Learning what a bacterial enzyme surface asks of an antibody

The target is tryptophan synthase subunit alpha from Morganellaceae, and the stretch used here may be only one domain of it. The site is a mixed surface. Helical residues such as K61, G64, K65, A68 and R69 set positive charge beside small, greasy patches. A strand runs alongside with I3, V4 and Y5, and the chain ends in a loop, T72 and H73.

The binder is the variable part of an antibody, a heavy chain paired with a light chain. Residues are numbered sequentially along each chain. Structures and outcomes alike come from a computer model, and no experiment stands behind them.

Target sequence: MKIVYRSEGDLDVIELTYSIFELDKIKFAMQAVRRVADIKIETYGFIFKRMVITGTPEQIKIAGKALARRYTH

Starting design: VH: EVQLQQSGPGLVKPSQTLSLTCAISGDSSSVILVEWNWIRQSPSRGLEWLGRTFDDDEWENDYAVSVKSRITINPDTSKNQFSLQLNSVTPEDTAVYYCARREIKMGPGRFVVEGMVWGQGTMVTVSS VL: QAVVTQPASVSGSPGQSITISCTGTSSDIGDDNYVSWYQQHPGKAPKLIIYENSYRPSGISYRFSGSKSGNTASLTISGLQAEDEANYYCSSWNGGRSFGGGTKVTVL

Co-folded model of the target and the binder:
Amino acid sequence: MKIVYRSEGDLDVIELTYSIFELDKIKFAMQAVRRVADIKIETYGFIFKRMVITGTPEQIKIAGKALARRYTH
Amino acid sequence: EVQLQQSGPGLVKPSQTLSLTCAISGDSSSVILVEWNWIRQSPSRGLEWLGRTFDDDEWENDYAVSVKSRITINPDTSKNQFSLQLNSVTPEDTAVYYCARREIKMGPGRFVVEGMVWGQGTMVTVSS
Amino acid sequence: QAVVTQPASVSGSPGQSITISCTGTSSDIGDDNYVSWYQQHPGKAPKLIIYENSYRPSGISYRFSGSKSGNTASLTISGLQAEDEANYYCSSWNGGRSFGGGTKVTVL
């Protein structure tokens, strides 16, 4: 699984590249991401997926924190 | 950047409580997760992780099994500090004690950028 | 609690490459366990040099590289320099953080 972060003008982006077999690794984090008001989530691909999460810097900080919790171990 | 300054007594009698404080100074940008650790080091045991707490809206604690019944780690965000309390110490608790701050940032291109800063260490002797 | 095992010492000449191993069980160093490496000079606190098996924190020389294969993690120091003489510790998480016993690197 690859996760990258970038700024695009006034918005920030988190992009995940993963296989369908890696979904269990992020499912709890994505529950928290989906609760962020007005955050945009776009998913592309079939077996090899690309998820693009777009929002304000503040929204993306919240999403990033949820995704980063898996790295605390 | 960020610096950690430790304080606390160097000598503690058996059965007493060891209390250490770690003060944080400086700043770091783009931090999304902060982890506060206590680690100790002795010639007989080497490096030993004691426990951690997360800098989150609600602080969560993990403690090493070997000390879980005796340890408390307390954050004090208003003073930019965190503390260790280790109850009922014995001579086997003699070690150099370190606080350490682990941070996770979102970096351009790469999502996870990790850094870690350690305090200077406090020699603690447990003796009658 | 987890046990990760390192050699007691490794030595090399200036300019050479050396490698330090860190071995555990599949529950200590497996596919889902991240390994970190720390450098400690005498009288000083440890310093993080590798996280997430292979990544360097800011300010860490590219001469330090990490890898993991099977149940063994490796730290490689290329272009060995006198300042690399220190103790090196691996670390992993399995219900708590565990450190290896340390490896003393000697520069000949």

This starting design is the first working design. Each step tries mutations on the working design, which changes only when a variant is predicted to do better.

Problem: What is the likely effect of heavy-chain I32M + M106K + V112S, in CDR-H1 and CDR-H3, together with light-chain Y34V in CDR-L1?

Solution: Likely a loss in binding, so the working design stays as it is. Heavy-chain I32 lies against target K61, G64, K65 and A68, M106 against Y5 and I60, and V112 against Y71. Light-chain Y34 touches Y71 and hydrogen-bonds to R70. The model finds no trustworthy placement for the variant, so its new contacts cannot be read. One plausible factor is M106K, which puts a charge where a greasy side chain met Y5 and I60, but four mutations came together.

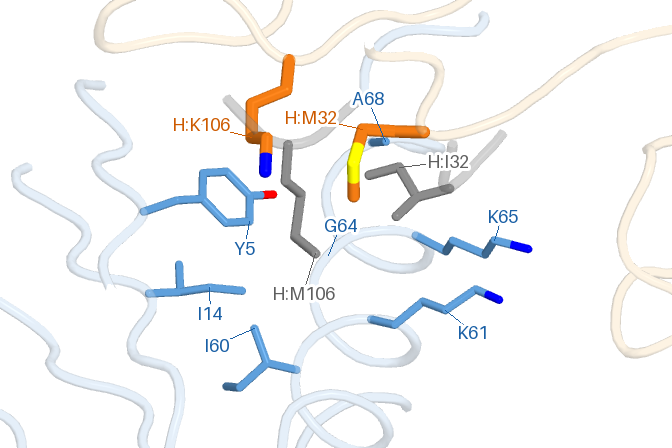
Close-up of heavy-chain I32M and M106K, with the old side chains gray, the new ones orange and target residues, including Y5, I60, K61 and K65, blue. In every panel, a dashed line is a polar contact in that particular model; the text follows the consensus of the predictions, so the two can differ.

Problem: Following heavy-chain E35L + D56W + D57W, one mutation in CDR-H1 and two in CDR-H2, how does the binder compare with the working design?

Solution: It is predicted to bind far better, and it becomes the working design. D56 had a salt bridge with target R69. W56 gives that up but spreads over F28, K65, A66 and R69, its backbone hydrogen-bonds to K65, and its side chain hydrogen-bonds to K65's backbone. D57 only grazed K65, while W57 covers F28, A32 and A66. L35 now rests on T72, which E35 hardly reached. Elsewhere, heavy-chain F54 meets R69, and light-chain R97 hydrogen-bonds to the backbone of H73. A likely reason is that broad aromatic side chains cover this greasy and positive patch more fully than small acids do, though the three mutations are not separated.

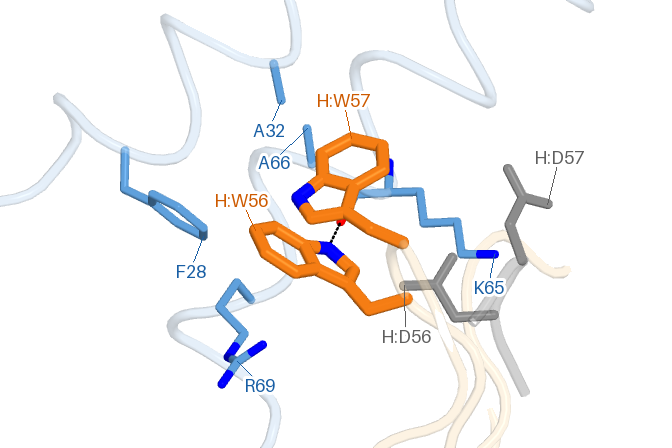
Close-up of heavy-chain D56W and D57W, the old binder laid onto the new pose, with target F28, A32, K65, A66 and R69.

Problem: Assuming a variant with heavy-chain F54K + F111Y and light-chain Y34M + E52K were built, would it beat the working design? The positions lie in CDR-H2, CDR-H3, CDR-L1 and CDR-L2.

Solution: Probably not; it is predicted to fall far short, and the working design stays. There, heavy-chain F54 touches target R69, and F111 reaches I3, G64, L67, A68 and Y71. Light-chain Y34 and E52 both touch Y71. The variant has no dependable pose to compare. F54K would bring a positive charge near the positive R69, which may contribute.

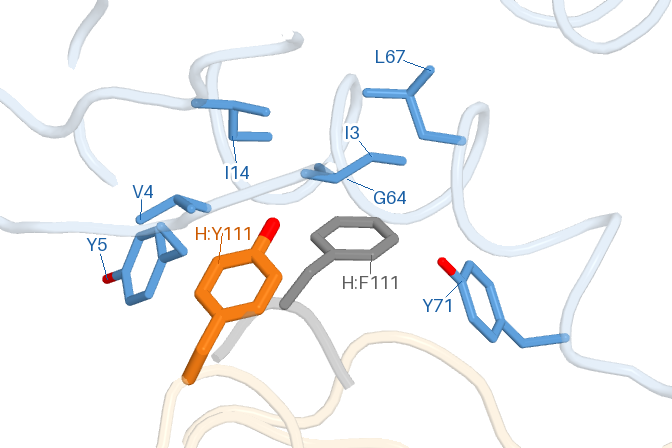
Close-up of heavy-chain F111Y, the variant laid onto the earlier design's pose, with target residues including I3, Y5, L67 and Y71.

Problem: Does heavy-chain I32Q + G109M + R110F + V112F, one mutation in CDR-H1 and three in CDR-H3, make this a weaker binder?

Solution: Yes, much weaker by prediction, and the working design is kept. I32 sits on target K61, G64, K65 and A68, V112 touches Y71, and R110 only brushes Y5. G109 pairs with Y5, backbone to backbone. The model cannot place the variant reliably. Glycine has no side chain, so a bulky methionine at 109 may disturb that pairing, although the other three mutations could matter too.

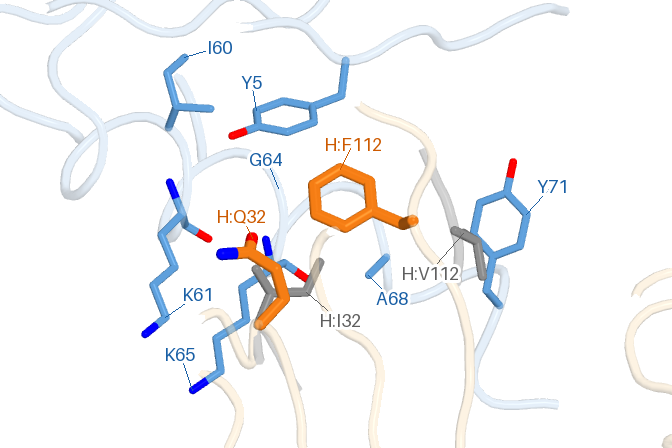
Close-up of heavy-chain I32Q and V112F, the variant laid onto the earlier design's pose, with target residues including K61, K65, A68 and Y71.

Problem: Sorry to trouble you, but is heavy-chain L33M + R52I + G109S with light-chain Y34F a favourable change? These sit in CDR-H1, CDR-H2, CDR-H3 and CDR-L1.

Solution: No, it is predicted to be strongly unfavourable, and the working design stands. M33 still touches target K65, as L33 did, and light-chain F34 holds Y71 and adds R70. R52 hydrogen-bonded to the backbone of T72 and rested on it, whereas I52 just skims it. S109 loses the backbone pairing with Y5. Heavy-chain R102 also drops its hydrogen bonds to the backbones of Y71 and T72. New contacts from F54 to T72 and D62 to H73 do not make up the difference. Isoleucine's side chain cannot hydrogen-bond as arginine's can, which probably accounts for part of the loss.

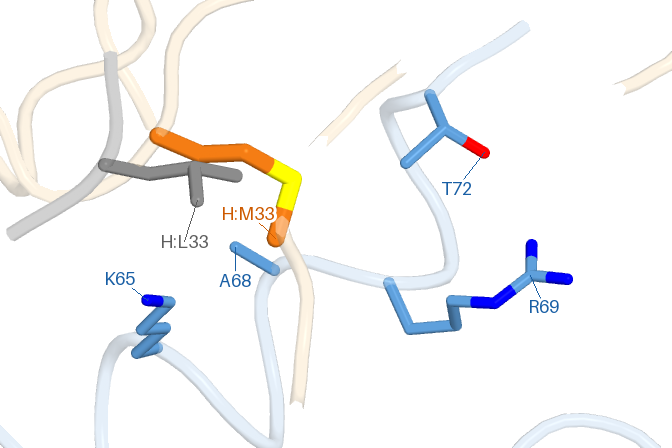
Close-up of heavy-chain L33M, with target K65, A68, R69 and T72.

Problem: Could you give a verdict on heavy-chain F54Y + W56D + M106L, two mutations in CDR-H2 and one in CDR-H3: a help, a hindrance, or neither?

Solution: A hindrance, by prediction, so the working design does not change. D56 regains the salt bridge with target R69 but loses W56's contacts with F28, K65 and A66 and its hydrogen bonds to K65. Y54 no longer holds R69 steadily. L106 keeps Y5 and I60, just as M106 did. Contacts also vanish between L33 and K65, W57 and A32, and E60 and R69. It seems that one salt bridge does not replace the tryptophan's wide surface, though F54Y may share the blame.

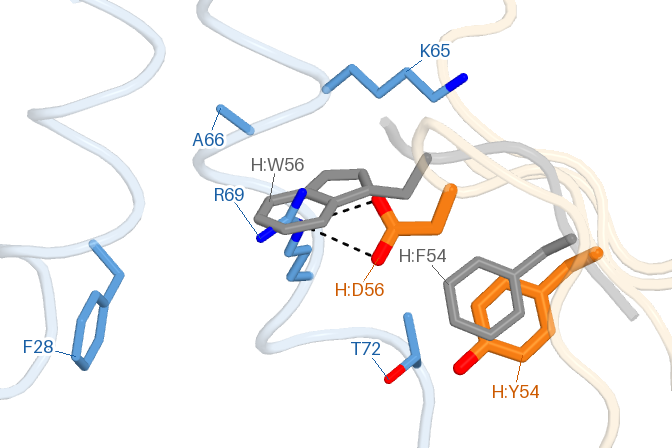
Close-up of heavy-chain W56D and F54Y, with target F28, K65, A66, R69 and T72.

Problem: What is the likely effect of heavy-chain S29I + S30D in CDR-H1 with V112L in CDR-H3?

Solution: Likely a large loss in binding, and the working design remains. S29 and S30 have no lasting contact with the target, while V112 lies against Y71. With no reliable pose for the variant, the contacts do not explain the size of the drop.

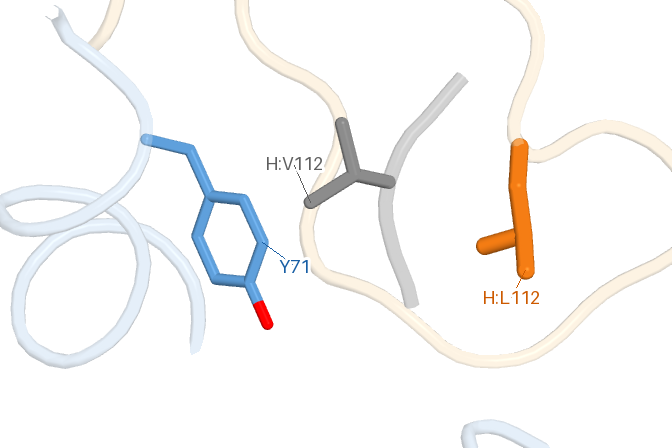
Close-up of heavy-chain V112L, the variant laid onto the earlier design's pose, with target Y71.

Problem: Following heavy-chain W56E + W57G + E60D, all in CDR-H2, how does the binder compare with the working design?

Solution: It is predicted to bind far worse, and the working design holds. E56 forms a salt bridge with target R70 in place of W56's broad contact. G57 merely brushes K65, where W57 covered F28, A32 and A66. D60 loses E60's salt bridge with R69, although D62 makes one instead. I32 lets go of K61 and K65, and L35 of T72. L33 gains R69, but R52 now sits close to that residue with the same charge. A likely factor is that glycine has no side chain with which to cover the patch.

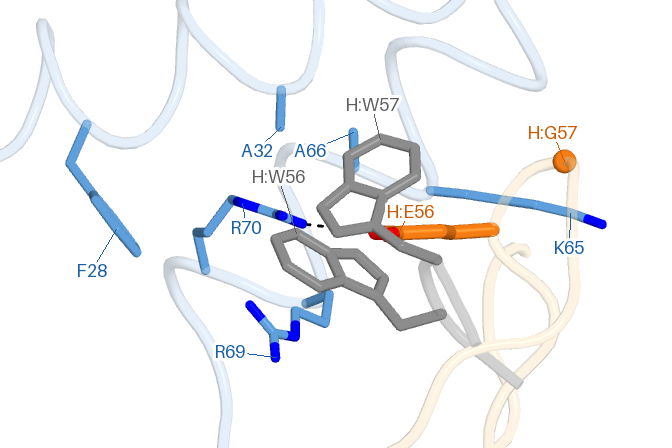
Close-up of heavy-chain W56E and W57G, with target F28, A32, K65, A66, R69 and R70.

Problem: Assuming heavy-chain L35E + G107R + P108Y + F111W were built, one mutation in CDR-H1 and three in CDR-H3, would it beat the working design?

Solution: Probably not; the prediction puts it far behind, and the working design stays. L35 rests on target T72, G107 and P108 lightly touch Y5, and F111 meets I3, G64, L67, A68 and Y71. The variant's pose is too uncertain to read. Tryptophan is larger than phenylalanine and may not fit where F111 sits, but nothing here isolates it.

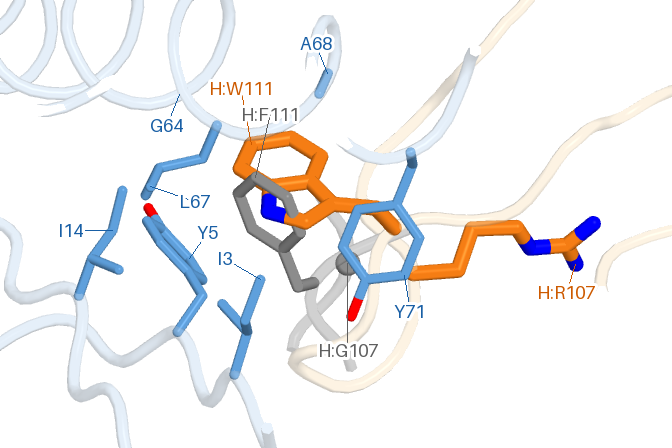
Close-up of heavy-chain F111W and G107R, with target residues including I3, Y5, L67 and Y71.

Problem: Does heavy-chain L35Y + M106L + G107W with light-chain R97L make this a weaker binder? The positions are in CDR-H1, CDR-H3 and CDR-L3.

Solution: No, a stronger one by prediction, and it becomes the working design. L35 only rested on target T72. Y35 touches T72 and H73, and its side chain hydrogen-bonds to T72 and to T72's backbone. L106 keeps Y5 but loses I60, and W107 grazes Y5 much as G107 did. Light-chain L97 gives up R97's hydrogen bond to the backbone of H73. Heavy-chain R52 moves its own hydrogen bond from T72's backbone to H73's, and sits near the like-charged R69. L33 gains R69, while W56 loses F28. Tyrosine offers both a ring and a hydroxyl, which may explain much of the gain, but the set was not taken apart.

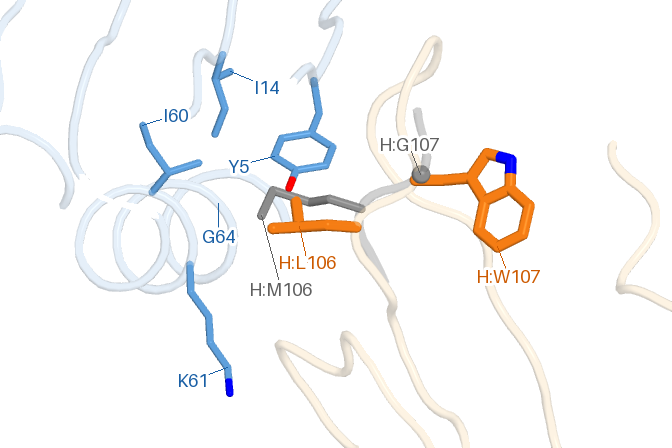
Close-up of heavy-chain M106L and G107W, with target Y5, I14, I60, K61 and G64.

Problem: Sorry to ask, but is heavy-chain W56G + R102H + R110I + V112W, one mutation in CDR-H2 and three in CDR-H3, favourable for binding?

Solution: No, it is predicted to be unfavourable, and the working design stays. G56 keeps a backbone hydrogen bond to target K65 but loses W56's contact with K65, A66 and R69. H102 skims H73 as R102 did, and I110 keeps the backbone pairing with Y5. W112 gains L67, A68, Y71 and T72, where V112 scarcely met A68. F54 loses R69 and F111 loses A68. The missing tryptophan surface at 56 may outweigh the new one at 112.

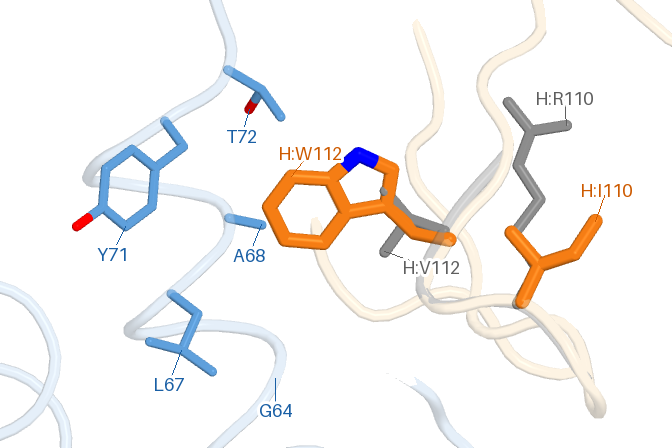
Close-up of heavy-chain V112W and R110I, with target G64, L67, A68, Y71 and T72.

Problem: What is your verdict on heavy-chain D55T + L106F + F111M, in CDR-H2 and CDR-H3, with light-chain D32E in CDR-L1: a help, a hindrance, or neither?

Solution: A serious hindrance, by prediction, and the working design is retained. The backbone of D55 hydrogen-bonds to target K65, L106 rests on Y5, and F111 covers I3, G64, L67 and A68. Light-chain D32 forms a salt bridge with K25. No dependable pose emerges for the variant. F111M gives up an aromatic ring in the middle of several contacts, which may hurt, but the cause stays open.

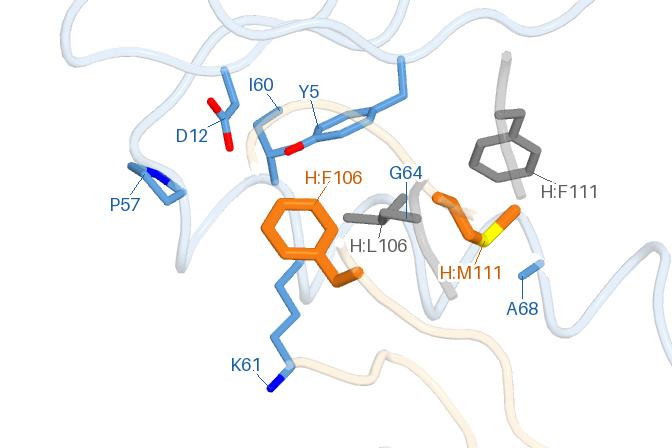
Close-up of heavy-chain F111M and L106F, the variant laid onto the earlier design's pose, with target residues including Y5, I60, K61 and A68.

Problem: What is the likely effect of heavy-chain I32T + D55P + G109L, one mutation in each of the three heavy-chain loops?

Solution: Likely a large loss in binding, leaving the working design in place. I32 touches target K61, G64 and K65, D55's backbone hydrogen-bonds to K65, and G109 pairs with Y5 through the backbone. The variant cannot be placed with confidence. Proline's backbone is less able to hydrogen-bond, so D55P may cost the link to K65, with the other two mutations possibly adding to the harm.

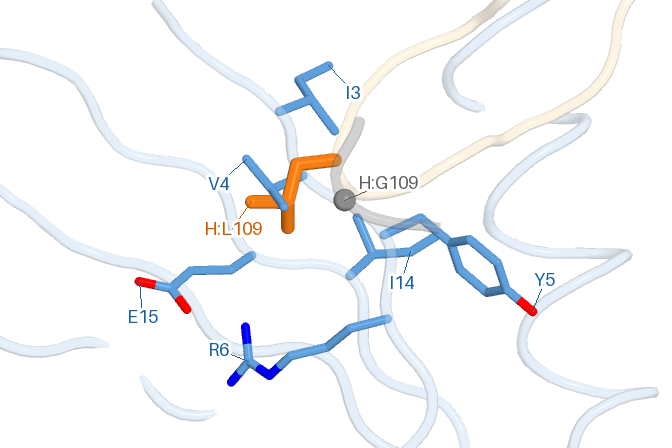
Close-up of heavy-chain G109L, the variant laid onto the earlier design's pose, with target residues including I3, V4, Y5 and I14.

Problem: Following heavy-chain R52Y + R110Y + E114D and light-chain Y34L, in CDR-H2, CDR-H3 and CDR-L1, how does the binder compare with the working design?

Solution: It is predicted to bind far worse, and the working design stays. Y52 only skims target R69 and H73, losing R52's hydrogen bond to H73's backbone. Y110 loses the backbone pairing with Y5. D114 drops E114's faint touch on T72, and light-chain L34 no longer holds Y71. L33 gains A68 while I32 loses K65. Leucine has no ring to set against Y71, which could be one of several causes.

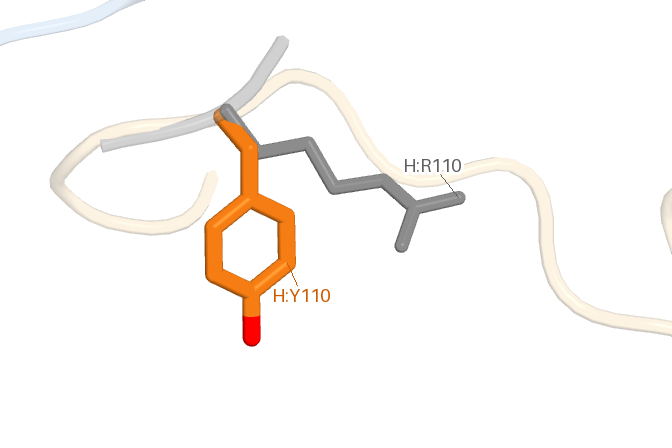
Close-up of heavy-chain R110Y, where no target residue is close enough to be drawn.

Problem: Assuming heavy-chain V31I + L106Q + R110Y and light-chain W93F were built, would the variant beat the working design? The loops are CDR-H1, CDR-H3 and CDR-L3.

Solution: Probably not; it is predicted to fall far short, so the working design continues. V31 just reaches target K61, L106 rests on Y5, R110 pairs with Y5 through the backbone, and light-chain W93 lies on H73. The variant's pose is not reliable. L106Q puts a polar group where a greasy one met Y5, a possible part of the loss.

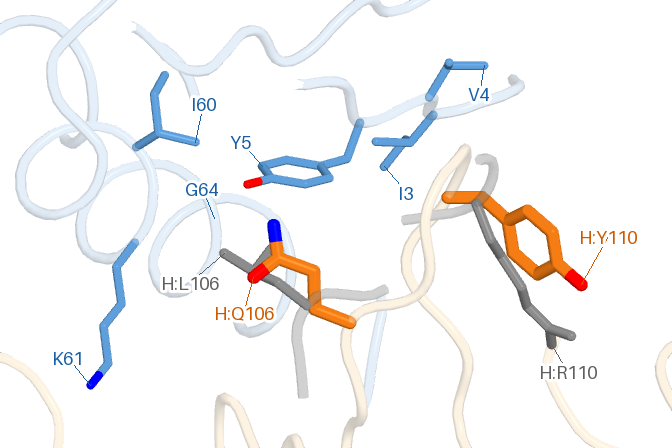
Close-up of heavy-chain R110Y and L106Q, with target residues including I3, Y5, I60 and K61.

Problem: Does heavy-chain L106V + E114V in CDR-H3, with light-chain D32F in CDR-L1, make this a weaker binder?

Solution: Yes, far weaker by prediction, and the working design is unchanged. V106 still rests on target Y5, and V114 still brushes T72. Light-chain F32 touches K25 but cannot keep D32's salt bridge, since phenylalanine carries no charge. Heavy-chain Y35 loses its contact with T72 and one hydrogen bond to it. L33 gains A68, and R52 and R102 form new hydrogen bonds with H73. The lost charge pair is a reasonable suspect, though not a proven one.

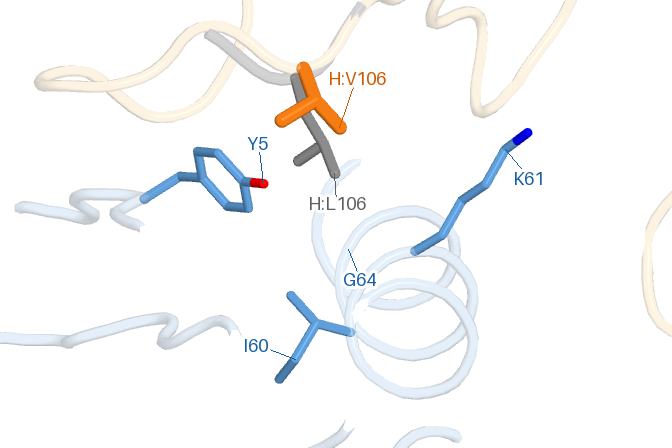
Close-up of heavy-chain L106V, with target Y5, I60, K61 and G64.

Problem: Sorry to bother you once more, but is heavy-chain I32L + Y35A + W56E, two mutations in CDR-H1 and one in CDR-H2, favourable for binding?

Solution: No, it is predicted to be unfavourable, and the working design stays. L32 keeps I32's contacts with target K61, G64 and K65. A35 loses everything Y35 held at T72 and H73, and E56 trades W56's broad contact for a salt bridge with R69. R52 loses its hydrogen bond to H73's backbone, and F54 loses R69. L33 gains T72, while I104 and F111 gain Y71. Alanine has neither tyrosine's ring nor its hydroxyl, which likely matters here alongside the loss of W56.

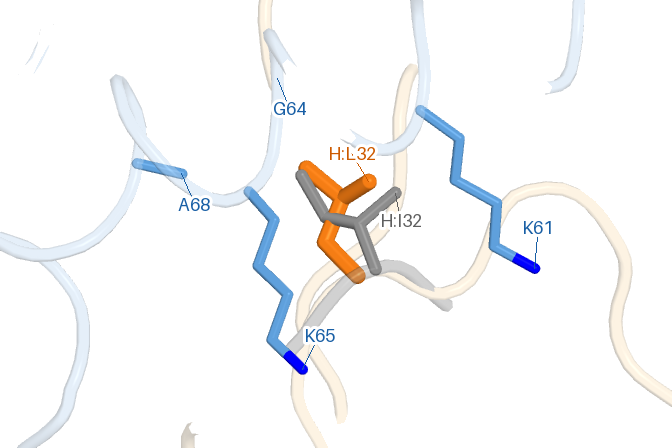
Close-up of heavy-chain I32L, with target K61, G64, K65 and A68.

The overall best is therefore the design carrying heavy-chain E35Y + D56W + D57W + M106L + G107W and light-chain R97L. It is predicted to bind far better than the starting design.

Final design: VH: EVQLQQSGPGLVKPSQTLSLTCAISGDSSSVILVYWNWIRQSPSRGLEWLGRTFDWWEWENDYAVSVKSRITINPDTSKNQFSLQLNSVTPEDTAVYYCARREIKLWPGRFVVEGMVWGQGTMVTVSS VL: QAVVTQPASVSGSPGQSITISCTGTSSDIGDDNYVSWYQQHPGKAPKLIIYENSYRPSGISYRFSGSKSGNTASLTISGLQAEDEANYYCSSWNGGLSFGGGTKVTVL

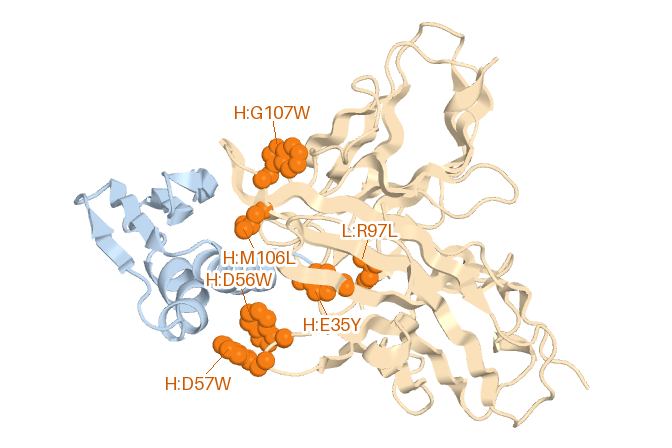
The whole final complex, target pale blue and binder pale orange, with the side chains that differ from the start as orange spheres.

What does this target want from a binder? On the helical face around K65, A66 and R69, the predictions favor broad aromatic side chains at heavy-chain 56 and 57. Aspartate, glutamate and glycine at 56 all came in losing sets, even when an acid made a salt bridge with an arginine. Phenylalanine at 54 is worth keeping, and a lysine there risks repelling R69. At 32, isoleucine was never bettered, though leucine kept the same contacts.

At the T72 and H73 end, they favor a side chain at heavy-chain 35 that can both touch and hydrogen-bond, as tyrosine does. Arginine at 52 helps by hydrogen-bonding to the backbone there, and both replacements tried came with large losses.

Along the strand at Y5, glycine at heavy-chain 109 looks important, since every side chain tried there accompanied a large loss. A greasy residue suits 106, but valine and phenylalanine also came in losing sets, so greasiness alone is not enough. Phenylalanine at 111 had no successful substitute.

On the light chain, keep an aromatic at 34 for Y71 and aspartate at 32 for K25. Glutamate at 32 also came in a losing set, so charge may not be the whole story. Most mutations were tried in company, so these are leanings to test one at a time, not settled rules.